Mutating a nanobody against a Haloarculaceae thioredoxin domain-containing protein

A histidine sits beside a lysine in a surface loop of the target, a thioredoxin domain-containing protein from Haloarculaceae. This loop, two others and the adjoining helices form the site for the binder, a nanobody.

Target sequence: MDTKTEHSVQTVETRDELDDVLATADRVLVMVRTTGCTICKSMEPILDIAAKATDATVVVFNPKHDLDAVEAFDVRSVPTFLLFADGDLIHRRADGFVPAEELIEFTESGSESDV

Starting nanobody: EVQLVESGGGVVQPGGSLRLSCAASGFTFDNVVLYWYRQAAGIERELIASIYDDGYAYYVDSVKGRFTISRDNSENTMYLQMNSLRAEDTGLYYCAALRLYPESSDVRAYWGQGTLVTVSS

A model of the two together, with the target as the first chain:
């Protein structure tokens, strides 16, 4: 009898790597960042908290070499948070630093009852 | 107004060399990642090289060792030196930029219009 024991923050750099995660997990929180984003660095401990406090898979996506992904997700500021449920993008926010309580609420939003 | 303008494309024989330029206007290269993409007829454009604000350069395997990306921030210009050209290097070469605005954390992508490189005997 196996149970899920831990979620940890994953880092991906390409759309294909991101798509692989989206294909295998029911709920995925993605933080889109760039190199040099100070607010994004400040979010790292907050992402760790969200990964432990929710059932979501938490991913940091720096599309270093995949500029098309920046445009495909209409990323206009960093960090941008994207919430996927069953492979579908259901919520986004781009409000700069997000405190842990707010990120947990965002990550758990869009349940079946809300849609 | 932000613009990226490529130049230096042309017709060259296999084994030859070309140097592409991308001149930027309307912004400086501070906090900017710069890219070269190419698009051959009938396929999607593909990344070939990028260069970061700190000078780190990335190349896809098919051009590694043959192409060199560089940037001259004082001239607001990026370059692509292409050596040992092959027929499969034929295509429209675009420069692109991803600019981070530190004060607002805004991010903007910009694309040039492309310069044609044809490698044929």
């Amino acid at each position: 009898m196996d149970t899920k024991t831990e979620h940890s923050v994953q880092t991906v750099e390409t759309r294909d790597e991101l798509d692989d995660v989206l294909a295998t997990a029911d709920r995925v929180l993605v933080m889109v960042r760039t190199t040099g984003c100070t607010i994004c660095k400040s979010m790292e401990p907050i992402l760790d908290i969200a990964a432990k406090a929710t059932d979501a898979t938490v991913v940091v996506f720096n599309p270093k070499h995949d500029l098309d992904a920046v445009e495909a997700f209409d990323v206009r500021s960093v960090p941008t948070f994207l919430l996927f449920a069953d492979g579908d993008l259901i919520h986004r926010r781009a409000d700069g630093f997000v405190p842990a309580e707010e990120l947990i609420e965002f990550t758990e939003s869009g349940s079946e009852s809300d849609v | 107004e932000v613009q990226l303008v490529e130049s230096g494309g042309g017709v060259v024989q296999p084994g030859g060399s070309l140097r592409l330029s991308c001149a930027a206007s309307g912004f400086t290269f501070d906090n900017v990642v710069l890219y070269w993409y190419r698009q051959a007829a009938g396929i999607e454009r593909e990344l070939i090289a990028s260069i970061y604000d700190d000078g780190y350069a990335y190349y896809v395997d098919s051009v590694k060792g043959r192409f060199t990306i560089s940037r001259d921030n004082s001239e607001n210009t990026m370059y692509l030196q292409m050596n040992s050209l092959r027929a499969e290097d034929t295509g429209l070469y675009y420069c692109a930029a991803l600019r981070l605005y530190p004060e607002s954390s805004d991010v903007r992508a910009y694309w040039g219009q492309g310069t044609l490189v044809t490698v044929s005997s």

All structures and binding effects described here are predicted by computation, and none has been measured in a laboratory. Numbering is sequential along each chain and follows no antibody scheme. Each trial makes one mutation in the parent, meaning the best nanobody so far, and CDR1 to CDR3 are its variable loops.

Q: Asp106 in CDR3 only grazes target Arg76 and Ser77. What does Asp106Thr do?

A: It is predicted to impair binding, so the starting design remains the parent. Threonine grazes the same two residues. Losing a negative charge near the arginine may matter, though the contacts do not show it.

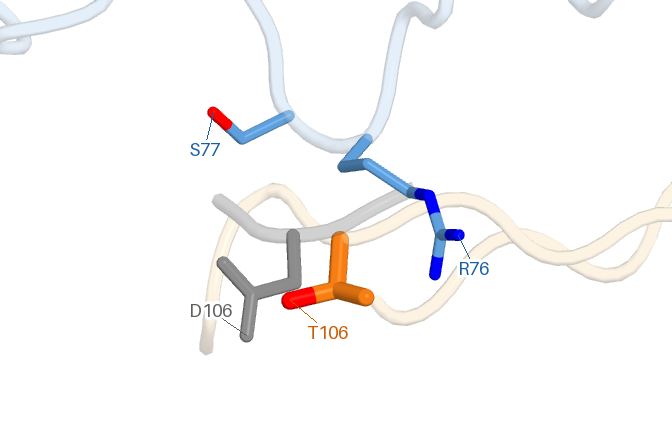
Asp106Thr beside target Arg76 and Ser77, with the old side chain gray, the new one orange and target residues blue. Dashes in these pictures mark polar contacts in a single prediction; a bond that most other predictions lack is treated as absent in the text.

Q: Leu100 in CDR3 lightly touches the target from Thr34 to Cys37 and at Val78. How does Leu100Val fare?

A: The mutant is predicted to bind more weakly and is set aside. Valine keeps only a faint contact with target Thr34, so its shorter reach may be a cost in this parent.

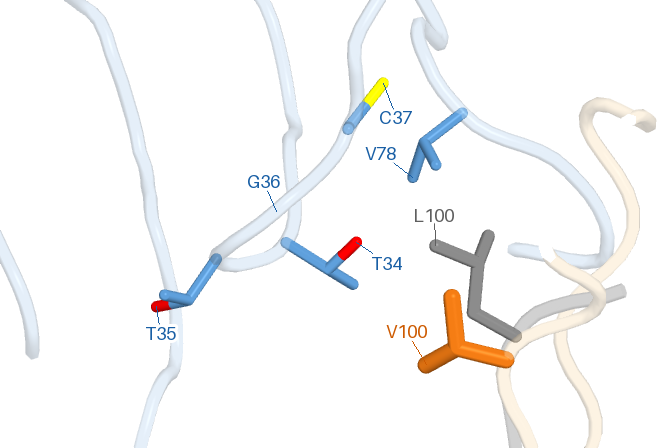
Leu100Val with target Thr34 to Cys37 and Val78.

Q: Val107 in CDR3 makes a backbone-to-backbone hydrogen bond with target Arg76 and rests against Ser77 and Val78. What follows from Val107Tyr?

A: It is expected to reduce affinity sharply, and valine stays. The mutant cannot be placed reliably on the target, so its contacts are unknown. The ring may be too bulky where the two backbones meet.

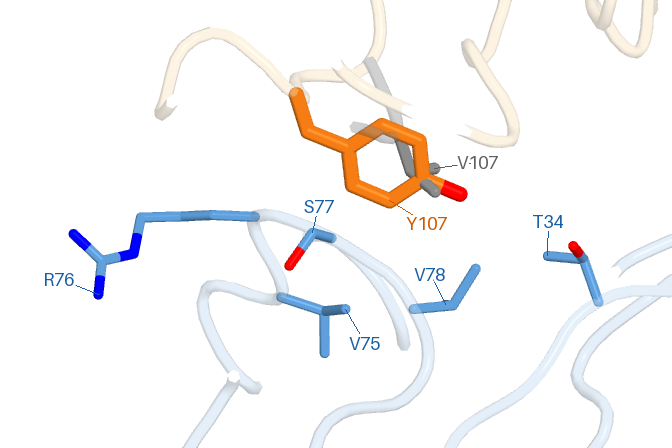
Val107Tyr with target Thr34 and Val75 to Val78.

Q: Tyr56 in CDR2 has no consistent contact with the target. What is the effect of Tyr56Asp?

A: It is predicted to improve binding, and this design becomes the parent. Aspartate has no consistent contact either, leaving the gain unexplained. Longer-range attraction to target Lys64 is one possibility.

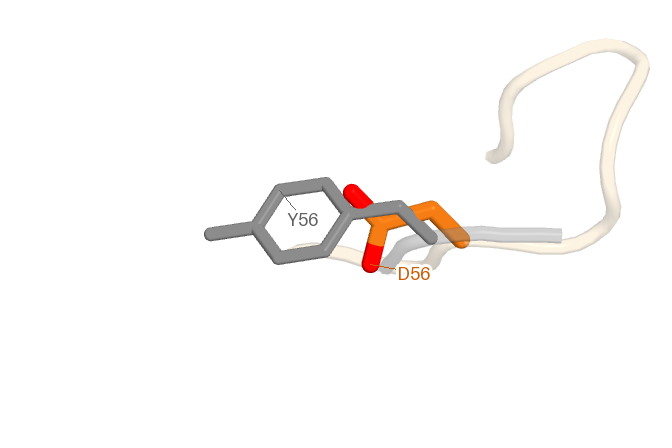
Tyr56Asp, with no target residue near enough to draw.

Q: In this parent, Val107 lies against target Val75, Arg76 and Val78 and bonds to the Arg76 backbone. What does Val107Tyr do here?

A: Much weaker binding is predicted, and the mutation is dropped. Tyrosine meets target Thr34, Val70, Val75, Ser77 and Val78, but the Arg76 bond disappears. Binder Ser105 also loses its backbone bond to target Val78, and binder Leu98 leaves target Val70. The ring probably wedges the backbones apart.

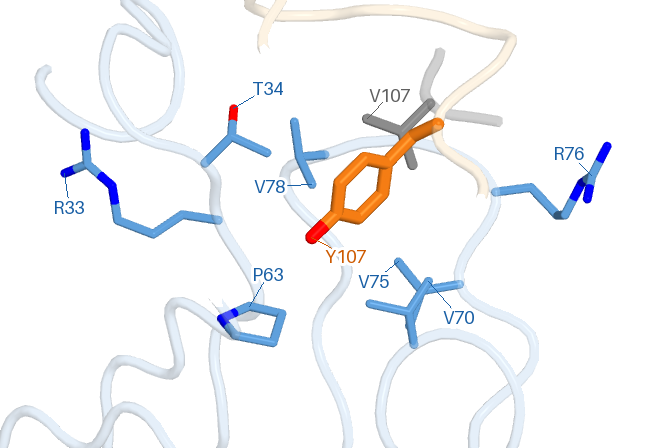
Val107Tyr among target residues including Thr34, Val70, Val75, Arg76 and Val78.

Q: Ser105 in CDR3 shares a backbone hydrogen bond with target Val78. What happens with Ser105Gly?

A: The design is predicted to bind more tightly, and glycine is carried forward. The bond persists, since it needs no side chain. Glycine may let the loop turn or approach the target with less strain.

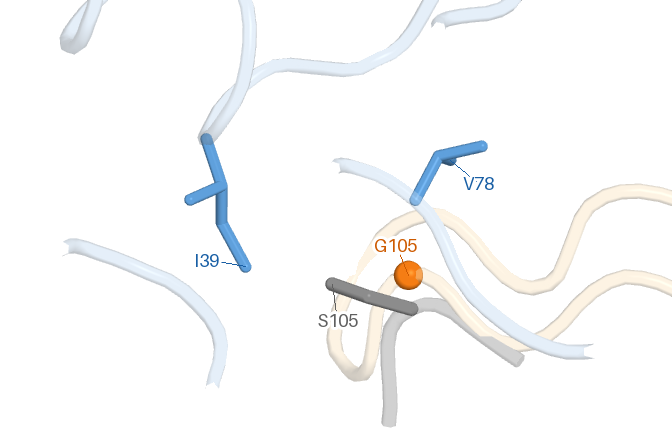
Ser105Gly near target Ile39 and Val78.

Q: Binder Leu100 now rests on target Gly36. How does the smaller, polar side chain of Leu100Thr compare?

A: Predicted binding is about the same, so leucine stays. Threonine hydrogen-bonds to target Thr34. Meanwhile, binder Val107 shifts its packing from target Val75 and Arg76 to Ser77, and binder Ala109 leaves target Glu71. The gains and losses may cancel.

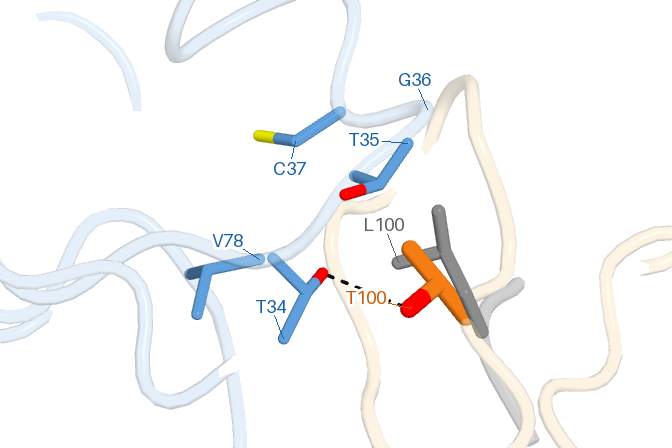
Leu100Thr with target Thr34 to Cys37 and Val78.

Q: Binder Val107 still touches target Val75, Arg76 and Val78 and holds its backbone bond. What comes of Val107His?

A: A large loss of affinity is expected, and the parent stands. Histidine merely brushes target Arg76. Binder Tyr35 loses its bond to target Lys64, while binder Leu100 and Ala109 part from target Gly36 and Glu71, respectively. A poorly fitting polar ring seems to disturb even distant parts of the interface.

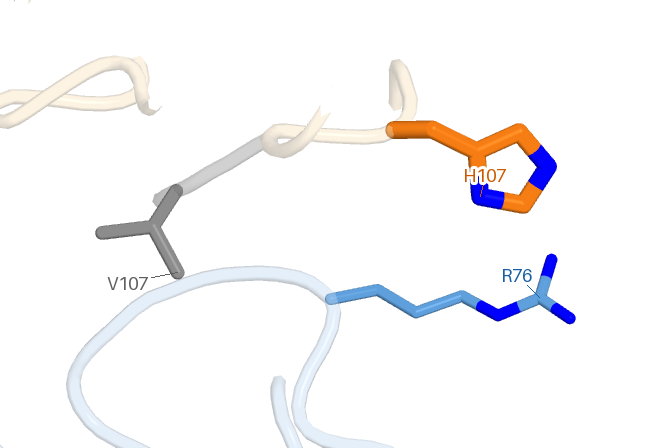
Val107His near target Arg76, with the old binder overlaid on the new pose.

Q: Val107Gln puts a flexible amide in place of that same valine beside target Val75, Arg76 and Val78. What results?

A: The mutation is predicted to impair binding severely and is discarded. No dependable model of the complex emerges. Flexibility apparently cannot substitute for a compact, nonpolar shape.

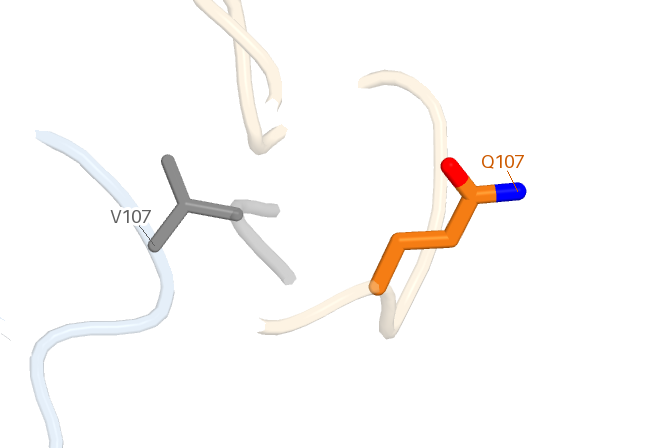
Val107Gln, with the old binder overlaid on the new pose and no target residue near enough to draw.

Q: Tyr35 in CDR1 hydrogen-bonds to the backbone of target Lys64 and lies against His65 and Leu67. How does Tyr35Gln fare?

A: This nanobody is predicted to bind far more weakly, so tyrosine is retained. The mutant's position on the target is uncertain. Glutamine can form hydrogen bonds, but probably lacks the reach and broad packing surface of tyrosine.

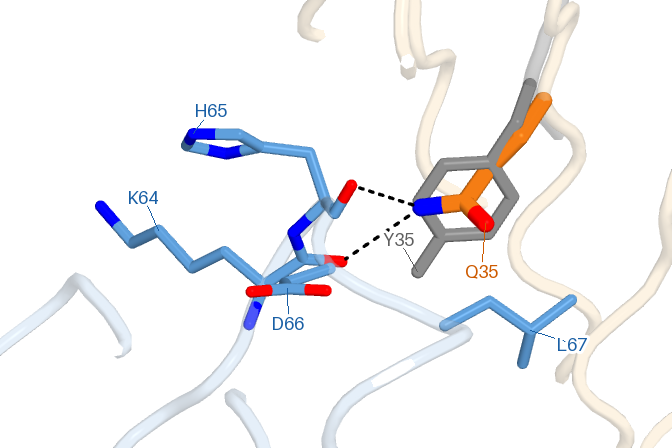
Tyr35Gln with target Lys64, His65, Asp66 and Leu67.

Q: Ser104 in CDR3 just reaches target Ile39. What does the extra methyl group of Ser104Thr do?

A: Expected affinity hardly moves, and serine stays. The Ile39 contact remains marginal, which may explain the tolerance. Elsewhere, binder Tyr37 and Tyr52 gain packing with target Asp68 and His65, respectively, while binder Tyr35 loses its bond to target Lys64.

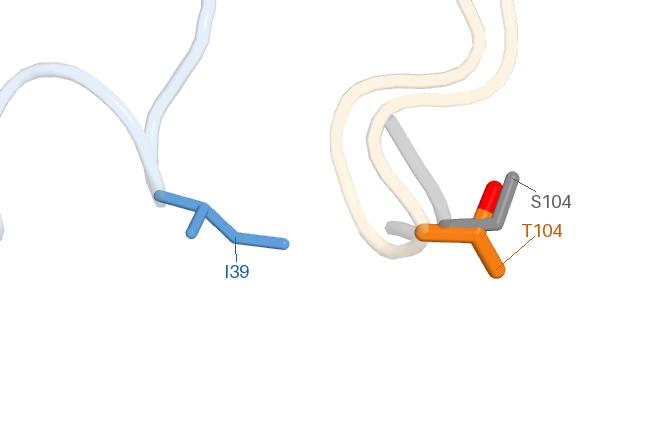
Ser104Thr beside target Ile39.

Q: Tyr58 in CDR2 leans on target His65. What is the effect of Tyr58Asn?

A: It is expected to reduce affinity and is not kept. Asparagine still touches the histidine, and binder Leu100 moves from target Gly36 to Thr34. A small amide probably covers the histidine less well than an aromatic ring does.

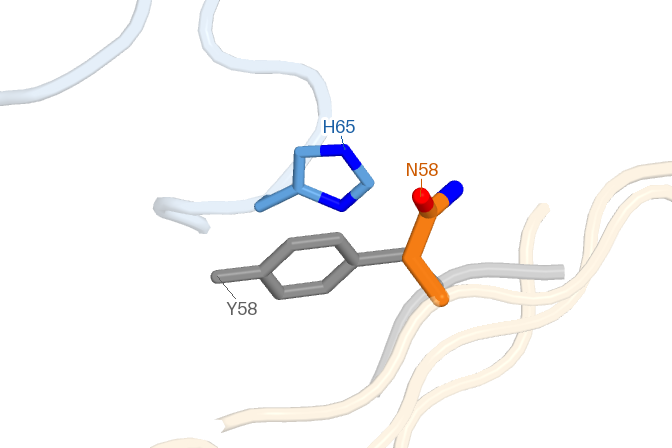
Tyr58Asn beside target His65.

Q: With Asp56 and Gly105 in the parent, Leu100 sits against target Gly36. What does Leu100Val do in this setting?

A: Binding is predicted to be essentially unchanged, and leucine remains. Valine skims target Thr34, and binder Val107 loses contact with target Val78. The same mutation was unfavorable in the starting design, so its cost seems to depend on the surrounding sequence.

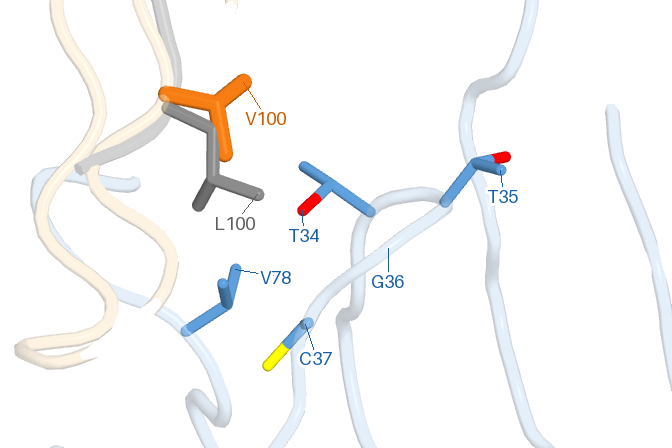
Leu100Val with target Thr34 to Cys37 and Val78.

Q: Tyr52 in CDR2 contacts target Thr35 and Lys64 and hydrogen-bonds to the Lys64 backbone. What follows from Tyr52Ala?

A: It is expected to enhance affinity, giving a new parent. Alanine scarcely reaches target Lys64 and His65, but binder Tyr37, Ser50 and Asp56 settle against target Asp68, His65 and Lys64, respectively. Binder Tyr37 loses its bond to target Leu67, and binder Leu47 and Ala109 lose packing. Removing the ring may let its neighbors fit the loop well enough to outweigh these losses.

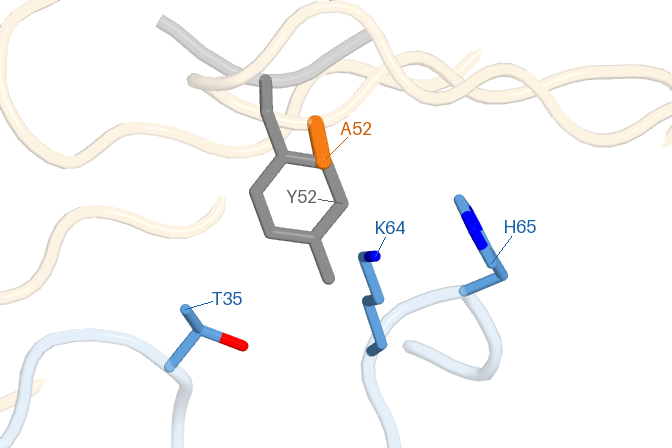
Tyr52Ala with target Thr35, Lys64 and His65.

Q: Binder Tyr58 still lies against target His65. What happens when Tyr58Phe removes its hydroxyl?

A: No appreciable change in binding is predicted, so the parent keeps tyrosine. Phenylalanine makes the same contact. Together with the asparagine trial, this suggests that the ring is the useful part.

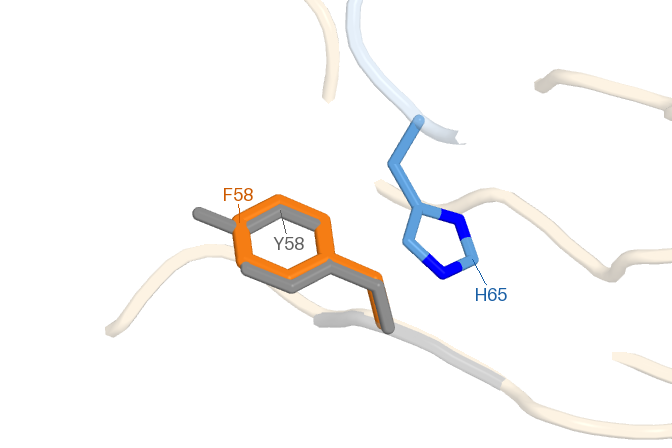
Tyr58Phe beside target His65.

Q: Ala109 in CDR3 now makes only glancing contact with target Leu67 and Glu71. How does Ala109Thr compare?

A: It is predicted to bind about as tightly as the parent, which is retained. Threonine packs against target Leu67 and hydrogen-bonds to Glu71. The new bond may only repay the cost of taking both polar groups away from water.

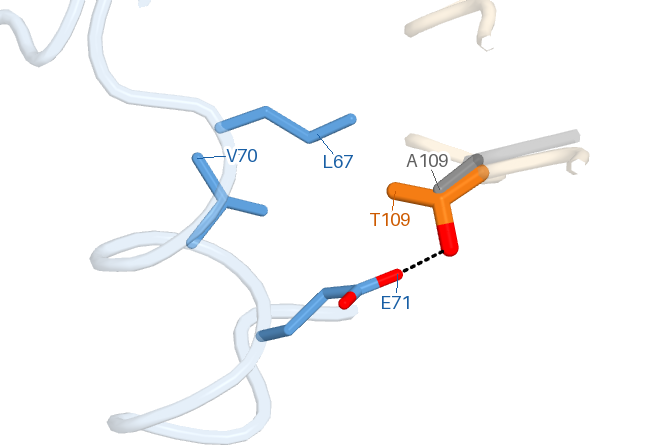
Ala109Thr with target Leu67, Val70 and Glu71.

Q: Val33 in CDR1 brushes target Lys64. What does Val33Asn do?

A: Tighter binding is predicted, and the mutation joins the parent. Asparagine also only brushes the lysine. Binder Ala52, Asp56 and Leu100 gain packing with target Lys64, His65 and Thr34, respectively. Binder Arg45 loses its salt bridge to target Glu71, while binder Ser50 and Leu100 lose packing with target His65 and Gly36. A polar neighbor may suit the lysine, but the contacts give no single cause.

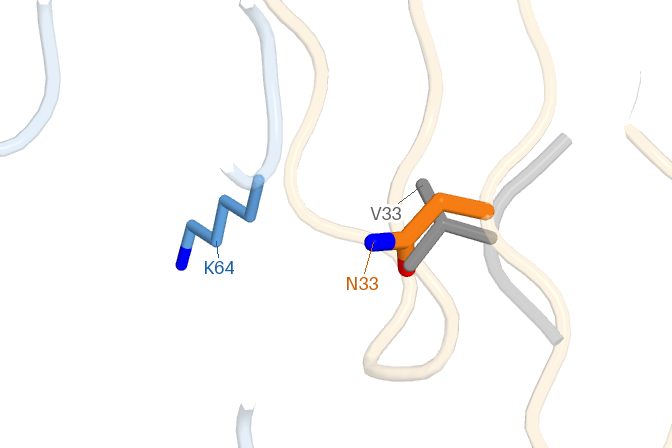
Val33Asn beside target Lys64.

Q: Binder Gly105 bonds through its backbone to target Val78. What comes of Gly105Val?

A: It is expected to reduce affinity greatly, so glycine stays. Valine keeps the bond and adds contact with target Ser77, but binder Pro102 loses its hydrogen bonds to target Thr38. Since glycine also outperforms serine, a side chain here probably strains the loop, especially a branched one.

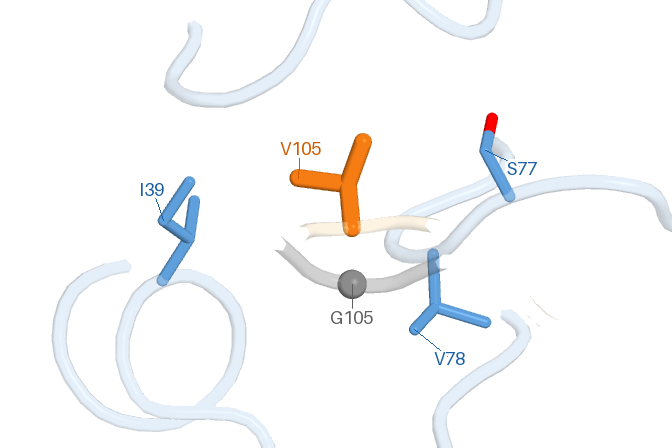
Gly105Val with target Ile39, Ser77 and Val78.

Q: Binder Val107 now nestles against target Val75 and Arg76, still bonded to the Arg76 backbone. How does Val107Ile fare?

A: Predicted affinity holds level, and the parent is unchanged. Isoleucine preserves both the packing and the bond, likely because it shares valine's branched, nonpolar shape, which tyrosine, histidine and glutamine lack.

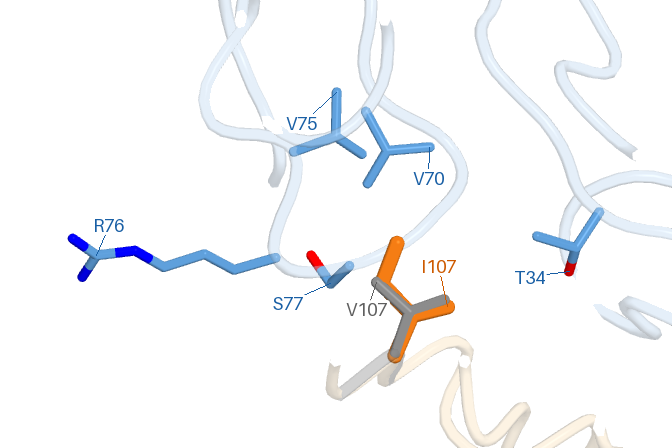
Val107Ile with target Thr34, Val70, Val75, Arg76 and Ser77.

The best design overall carries Val33Asn, Tyr52Ala, Tyr56Asp and Ser105Gly. It is predicted to bind far more tightly than the starting nanobody, and its interface is modelled with confidence.

Final nanobody: EVQLVESGGGVVQPGGSLRLSCAASGFTFDNVNLYWYRQAAGIERELIASIADDGDAYYVDSVKGRFTISRDNSENTMYLQMNSLRAEDTGLYYCAALRLYPESGDVRAYWGQGTLVTVSS

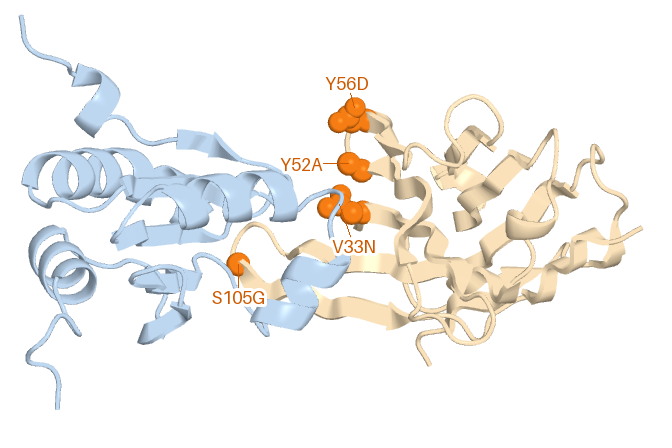
The final complex, with the target pale blue, the binder pale orange and the side chains that differ from the start as orange spheres.

Around target Lys64 and His65, the predictions favor tyrosine at binder position 35, an aromatic ring at 58, a small residue at 52, asparagine at 33 and aspartate at 56. In the final model, binder Asp54 and Asp56 form salt bridges with the lysine, while binder Ser50 and Asp56 hydrogen-bond to the histidine. Binder Tyr37, Leu98 and Trp111 cover the target helix from Leu67 to Glu71, though no trial tests them.

Along target Arg76 to Val78, the predictions favor backbone pairing with CDR3, supported by glycine at binder position 105 and valine or isoleucine at 107. They also favor keeping binder Asp106 and the hold of binder Pro102 on target Thr38, while binder positions 100, 104 and 109 tolerate threonine. They disfavor rings or polar side chains at 107, valine at 105, and amides in place of the rings at 35 and 58.